# Shaping a minibinder against a Streptomyces endonuclease

The target, from a Streptomyces DNA/RNA non-specific endonuclease: MGLTPCDETDPSWGGRVQYGERDHLGRATGVHATLRPDMMGGRTDPQVDPAGWEPKKGYNRAHLLGAQLGGSNKSDENFVTMHAYANSPEMRKIETQVRRAVEAGETIQYSVTPIHDGDSLVPRAVTIEAYGSNGFQFTPRGAQSGTNAITILNVPKR

The starting design, an 83-residue minibinder: MRKPGDKWIAEATSQADKDKPTKYLYGKSAEELFKRAKKFIEEYTGLKVKKELMVDEDEELGMSYALYQLENGDYWSVLVEKR

A model of the two together, with the target as the first chain:
Amino acid sequence: MGLTPCDETDPSWGGRVQYGERDHLGRATGVHATLRPDMMGGRTDPQVDPAGWEPKKGYNRAHLLGAQLGGSNKSDENFVTMHAYANSPEMRKIETQVRRAVEAGETIQYSVTPIHDGDSLVPRAVTIEAYGSNGFQFTPRGAQSGTNAITILNVPKR
Amino acid sequence: MRKPGDKWIAEATSQADKDKPTKYLYGKSAEELFKRAKKFIEEYTGLKVKKELMVDEDEELGMSYALYQLENGDYWSVLVEKR
């Protein structure tokens, strides 16, 4: 059985995914999604140059809603410019925890919000929030307890 | 596509060219897939990898990551994970 990608002609999944409109600087503003198992497993194949894109800066085209969670590969509203390490593996690790919980049967209310300094085209951070029907919590490496919100700083690996 | 026993997937993504589809490879180990991804990138582009800028591993999640910089300054990201 093949993976089921987001339908790029209607990437909202019947209203379960709400992409925020880009702002006046062309920056993605956030994504909210009700994640269910039928949305999981899409292939990552980013097709958008986000605001602030520069090809030789060590950036990734970062999904706000990851493709493995049903996110669009083609919607401008779903992409920000991130340093490679912040997007993969750091953001990917968070997305994979969510994917596994959804595949195990949770419905997860998922929000991804880029945080910018003023008019900067590249966000300083991305905040991910997830609230699951069976008590999902992120367990960051080294953390003593779980959390429902993680902020990933958009910095290169030292 | 995937073969029985292939528990690992690699995703190789061009950061220079959004029109290049992400390349998926399937295999039995992260080490094998990083070697195959690097070979694919060099063969496909005709350029050599000059730097491996970061390698990160998470055994608990079964994920490994490398950022390759080619000799012309272009980047490729390779994520390898166990499914």
């Amino acid at each position: 059985m093949g993976l089921t990608p987001c339908d790029e002609t209607d990437p909202s999944w019947g209203g379960r995914v709400q992409y925020g409109e880009r702002d006046h600087l062309g920056r993605a503003t956030g994504v909210h999604a009700t994640l269910r198992p039928d949305m999981m497993g899409g292939r990552t194949d980013p097709q958008v140059d986000p605001a602030g894109w520069e090809p030789k800066k060590g950036y990734n085209r970062a999904h706000l809603l990851g493709a493995q969670l049903g996110g669009s590969n083609k919607s401008d509203e779903n992409f920000v410019t991130m340093h490679a390490y912040a997007n993969s593996p750091e953001m990917r690790k968070i997305e994979t925890q969510v994917r596994r919980a959804v595949e195990a049967g949770e419905t997860i209310q998922y929000s991804v919000t880029p945080i910018h300094d003023g008019d900067s085209l590249v966000p300083r951070a991305v905040t991910i929030e997830a609230y699951g029907s069976n008590g999902f919590q992120f367990t960051p490496r080294g953390a003593q307890s779980g959390t429902n919100a993680i902020t990933i700083l958009n910095v290169p690996k030292r | 596509m995937r073969k029985p026993g292939d528990k690992w997937i690699a995703e190789a993504t061009s950061q220079a060219d959004k029109d290049k589809p992400t390349k998926y490879l399937y295999g039995k180990s992260a080490e094998e897939l990083f070697k195959r991804a690097k070979k694919f990138i060099e063969e496909y582009t005709g350029l050599k990898v000059k730097k491996e800028l970061m390698v990160d591993e998470d055994e608990e999640l079964g994920m490994s990551y490398a950022l390759y910089q080619l000799e012309n300054g272009d980047y490729w990201s390779v994520l390898v994970e166990k499914r």

The site combines a target loop spanning R43 to D49, a short strand from Y59 to R61, and a helical surface that includes A84, P89, R92 and K93. All structures and effects described here come from computation, with no experimental measurement.

## The binder's loop and its neighbors

The first step replaces K with T at binder position 18 and T with K at 22. Predicted affinity falls sharply. K18 lies against the target's Q47, V48, D49 and R61, while T22 hydrogen-bonds to the backbone of target T44 and D45. Neither new residue preserves this arrangement, and the binder shifts. Either replacement could be responsible.

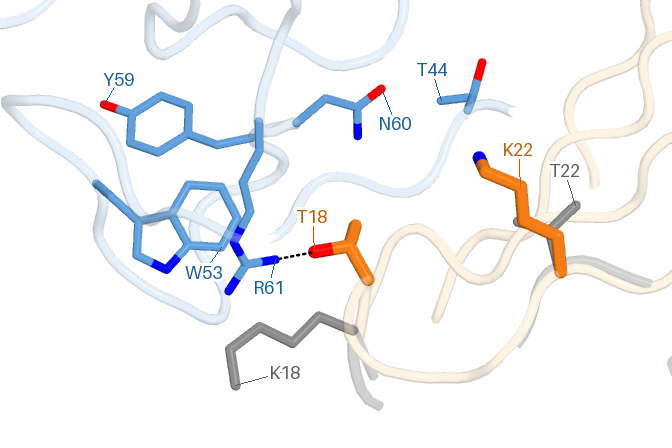
K to T at 18 and T to K at 22 near target T44, W53 and Y59 to R61, with the old binder overlaid on the new pose (old side chains gray, new orange, target blue). In every panel, a dashed line is a polar contact in that particular model; the text goes by what most predictions agree on, which may be fewer bonds.

Changing only K to R at position 18 leaves predicted affinity about level. Arginine gives up contact with target V48 but forms a salt bridge with D49. Another long, positive side chain apparently serves as well, and K stays.

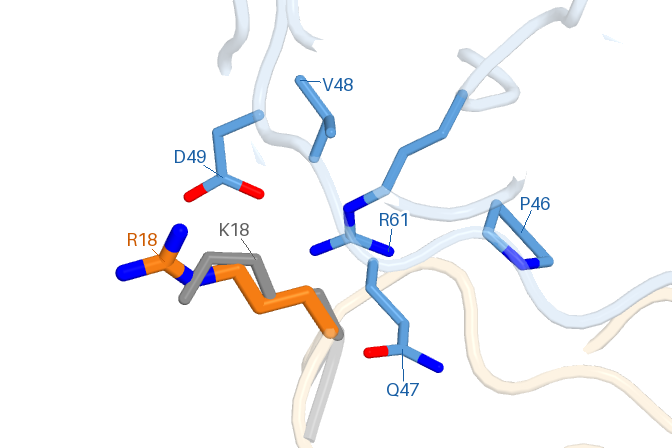
K to R at 18, beside target P46 to D49 and R61.

Y to T at position 24, on the binder's second strand, is predicted to destabilize the complex. Tyrosine rests against target R43 and hydrogen-bonds to the backbone of T44. Threonine, probably too short, only grazes R43 and loses the bond.

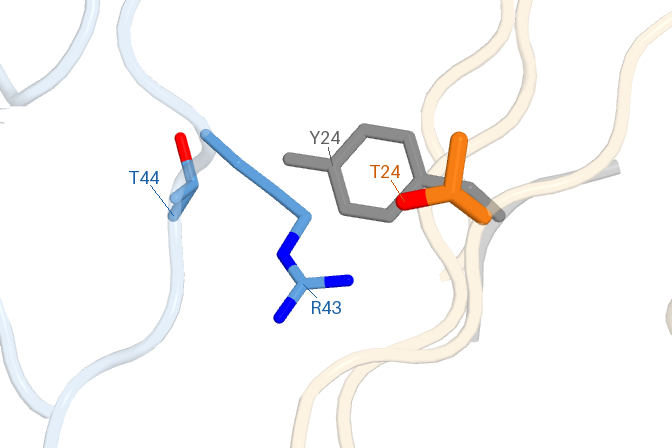
Y to T at 24, beside target R43 and T44.

Next come Q to N at position 15 and N to T at 72, both in binder loops. Together they are expected to reduce affinity. N15 hydrogen-bonds to target Y59 and N60 but loses glutamine's contact with W53, while T72 keeps the backbone bond to target K56. The missing W53 contact may matter, though the pair cannot be separated.

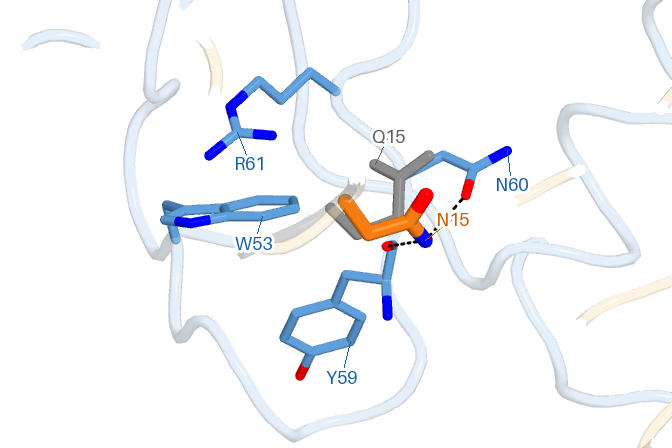
Q to N at 15, beside target W53 and Y59 to R61.

With T to I at position 22 and S to I at 77, the complex is predicted to be strongly destabilized. No reliable binding arrangement emerges. Both replacements remove a hydroxyl, at positions that hydrogen-bond to the target's T44 and D45, and to N60, respectively. Burying polar groups without partners is a plausible cost.

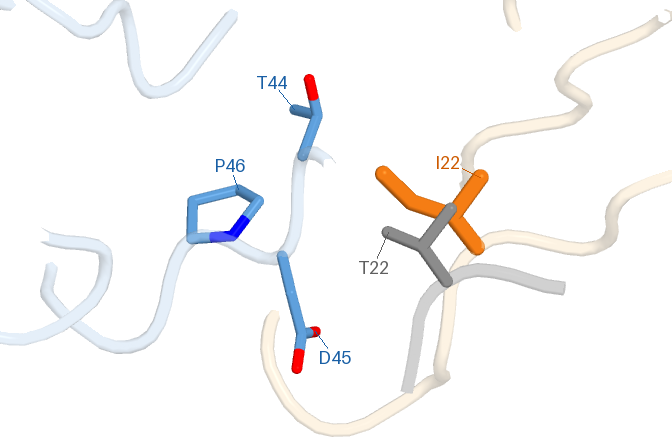
T to I at 22, beside target T44 to P46.

K to R at position 20, with G to A at 73, makes no clear difference to predicted affinity. Binder residue 20 only brushes target D45 in either form. A73 gains contact with target K56 as the backbone bond from binder N72 to that residue disappears, perhaps an even trade. The starting design remains the best design so far.

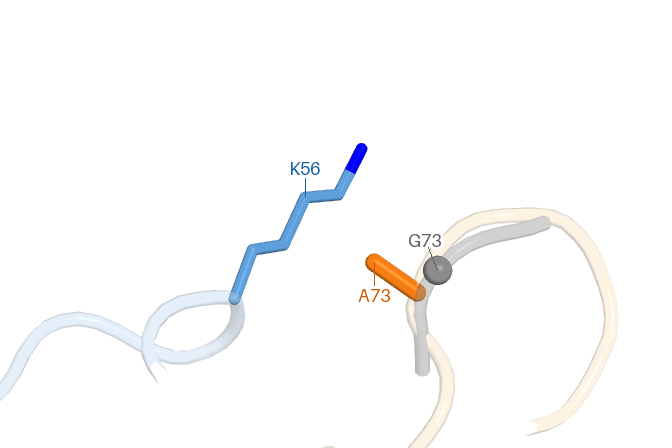
G to A at 73, beside target K56.

## The loop and the binder's sheet

Predicted affinity falls with Q to D at position 15 and D to W at 58. D15 hydrogen-bonds to target N60 but no longer touches W53. On the binder's third strand, W58 still lies against target K93 but cannot form aspartate's salt bridge. Either loss could contribute.

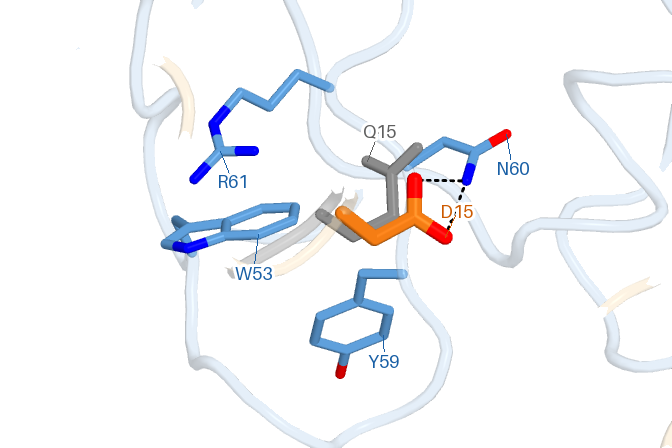
Q to D at 15, beside target W53 and Y59 to R61.

The following step pairs K to N at position 18 with Y to F at 65, and is expected to reduce affinity. N18 hydrogen-bonds to target D49 but leaves Q47 and V48. F65, on the fourth strand, keeps tyrosine's contacts with target S88 and P89. The contacts suggest position 18 as the cause without establishing it.

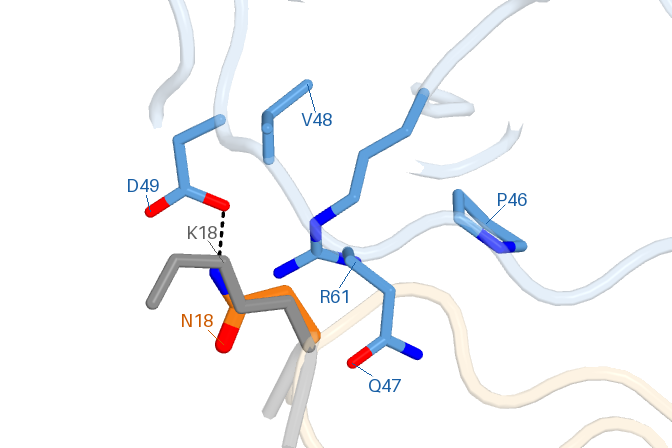
K to N at 18, beside target P46 to D49 and R61.

T to E at position 22 and Y to E at 26 bring a steep drop in predicted affinity. E22 loses threonine's hydrogen bonds and finds no lasting partner, possibly because target D45 repels it. Binder residue 26 has no persistent target contact before or after, although changing it could affect the fold.

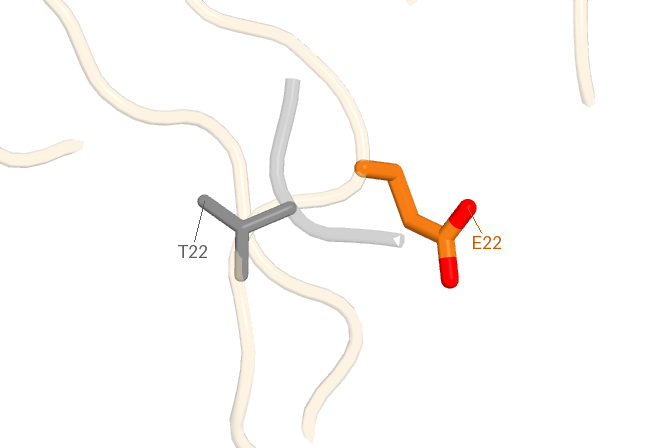
T to E at 22, with the old binder overlaid on the new pose and no target residue near enough to draw.

Combining K to S at position 18 with Y to F at 26 is predicted to destabilize the complex. Serine hydrogen-bonds to target D49 and still touches Q47 and R61, but it loses V48 and carries no charge. F26 makes only a glancing contact with target R43.

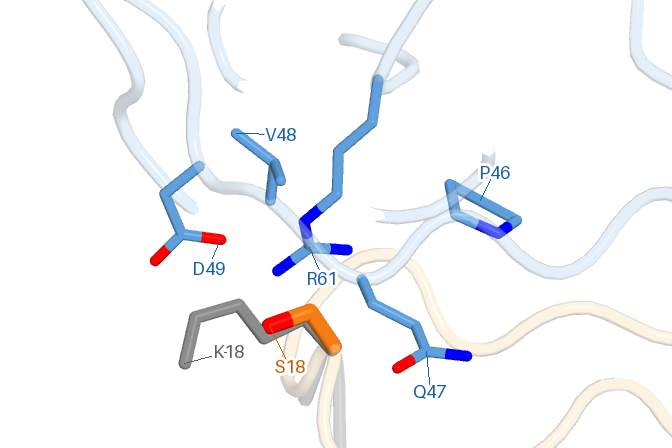
K to S at 18, made alongside the replacement at 26, near target P46 to D49 and R61.

For Q to I at position 15 alone, predicted affinity falls. Isoleucine retains contact with target W53 and the backbone bond to R61, but loses N60, as does binder S77. Touching W53 is therefore not sufficient. Glutamine may suit this spot because it is both long enough for W53 and polar enough for N60.

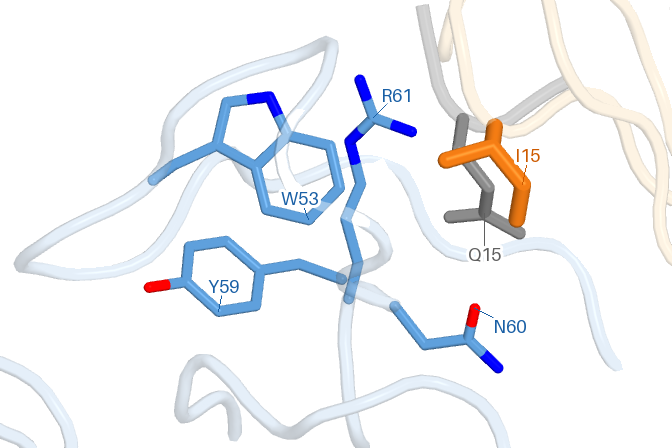
Q to I at 15, beside target W53 and Y59 to R61.

On its own, K to S at position 18 is expected to reduce affinity. Serine again bonds to target D49 and loses V48, so this replacement is costly without any change at 26. Since arginine also loses V48 and is tolerated, length and positive charge seem more important than that particular contact. No replacement has yet been kept.

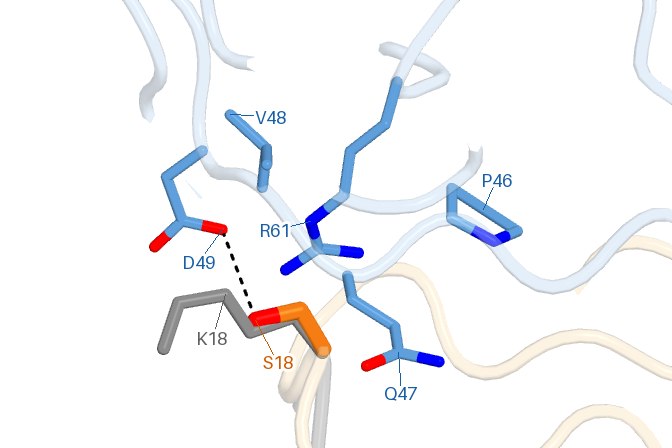
K to S at 18 alone, near target P46 to D49 and R61.

## Facing the target's helices

L to H at position 67, on the binder's fourth strand, is expected to enhance affinity. Leucine simply rests against target A84. Histidine keeps that contact and adds a hydrogen bond to the backbone of S88, which probably helps by giving an available polar group a partner. Elsewhere, binder A16 gains a backbone bond to target R61. This becomes the best design so far, and H67 is carried forward.

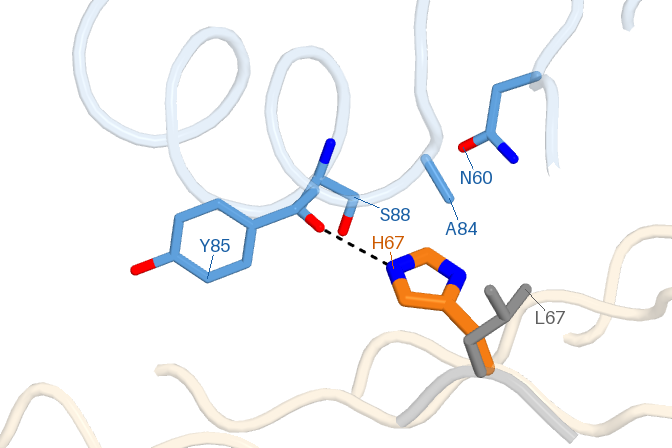
L to H at 67, beside target N60, A84, Y85 and S88.

Predicted affinity is essentially unchanged by M to L at position 63. Both side chains lie against target R92 and K93, whose long hydrocarbon stems can apparently accept either nonpolar shape. M63 is retained.

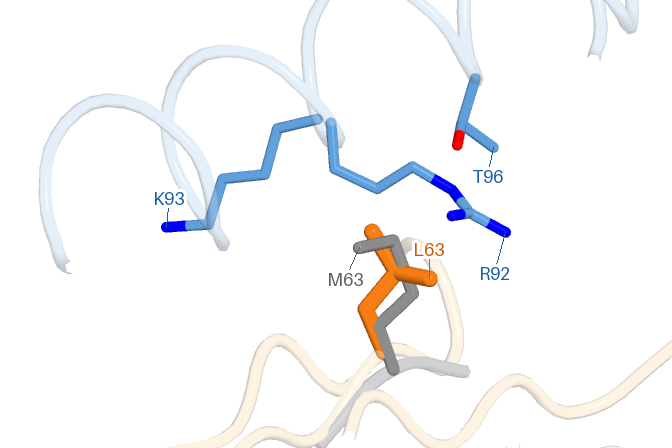
M to L at 63, beside target R92, K93 and T96.

K to F at position 18, together with D to N at 58, is predicted to destabilize the complex greatly. F18 touches the same target residues as lysine but offers no positive charge near D49, and N58 loses the salt bridge to target K93. The bonds from binder A16 and H67 also disappear. Charge pairing may matter beyond simply filling space, though neither replacement is isolated.

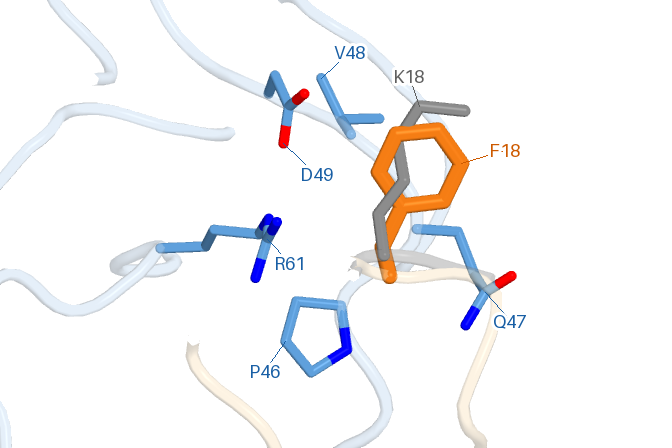
K to F at 18, beside target P46 to D49 and R61.

Y to F at position 65 and L to V at 79 are made together, and predicted affinity rises. Where Y65 touches target Y85 and P89 in the best design so far, F65 lies against P89, R92 and K93. V79, on the fifth strand, keeps contact with R92, and binder D56 gains a salt bridge to K93. Trimming both side chains may let the sheet settle against the helix. Both are kept, with shared credit: F65 also appeared in the unfavorable pairing with N18.

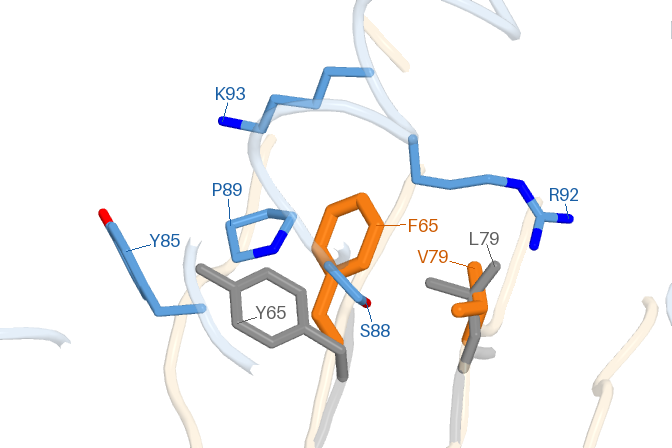
Y to F at 65 and L to V at 79, beside target Y85, S88, P89, R92 and K93.

## The resulting interface

The best design overall carries F65, H67 and V79, and its predicted affinity is far above that of the start.

Its sequence: MRKPGDKWIAEATSQADKDKPTKYLYGKSAEELFKRAKKFIEEYTGLKVKKELMVDEDEELGMSFAHYQLENGDYWSVVVEKR

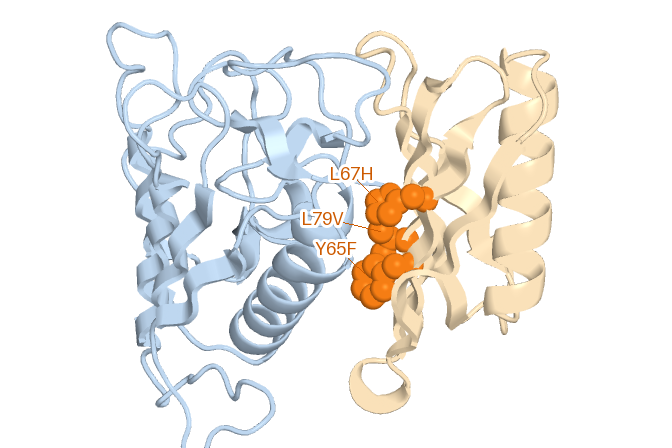
The whole final complex, with the target pale blue, the binder pale orange and side chains that differ from the start as orange spheres.

Facing the target's loop and short strand, the predictions favor a long, positive K or R at binder position 18 near D49, glutamine at 15 beside N60, and tyrosine at 24 reaching R43 and T44. Shortening 18 or 24, or making 15 isoleucine, lowers predicted affinity. The small hydroxyl-bearing T22 also looks worth preserving: every variant there fares much worse, although each includes a second replacement.

Against the target's helices, the predictions favor histidine at binder position 67, hydrogen-bonding to the backbone near A84 and S88, and the nonpolar pair F65 and V79 against P89 and R92. Position 63 accepts M or L. Acidic binder residues E11, D56, D58 and E81 complement the target's R92, K93, R99 and R100. Of these only D58 is varied, always with another replacement, but those results suggest avoiding the loss of its negative charge.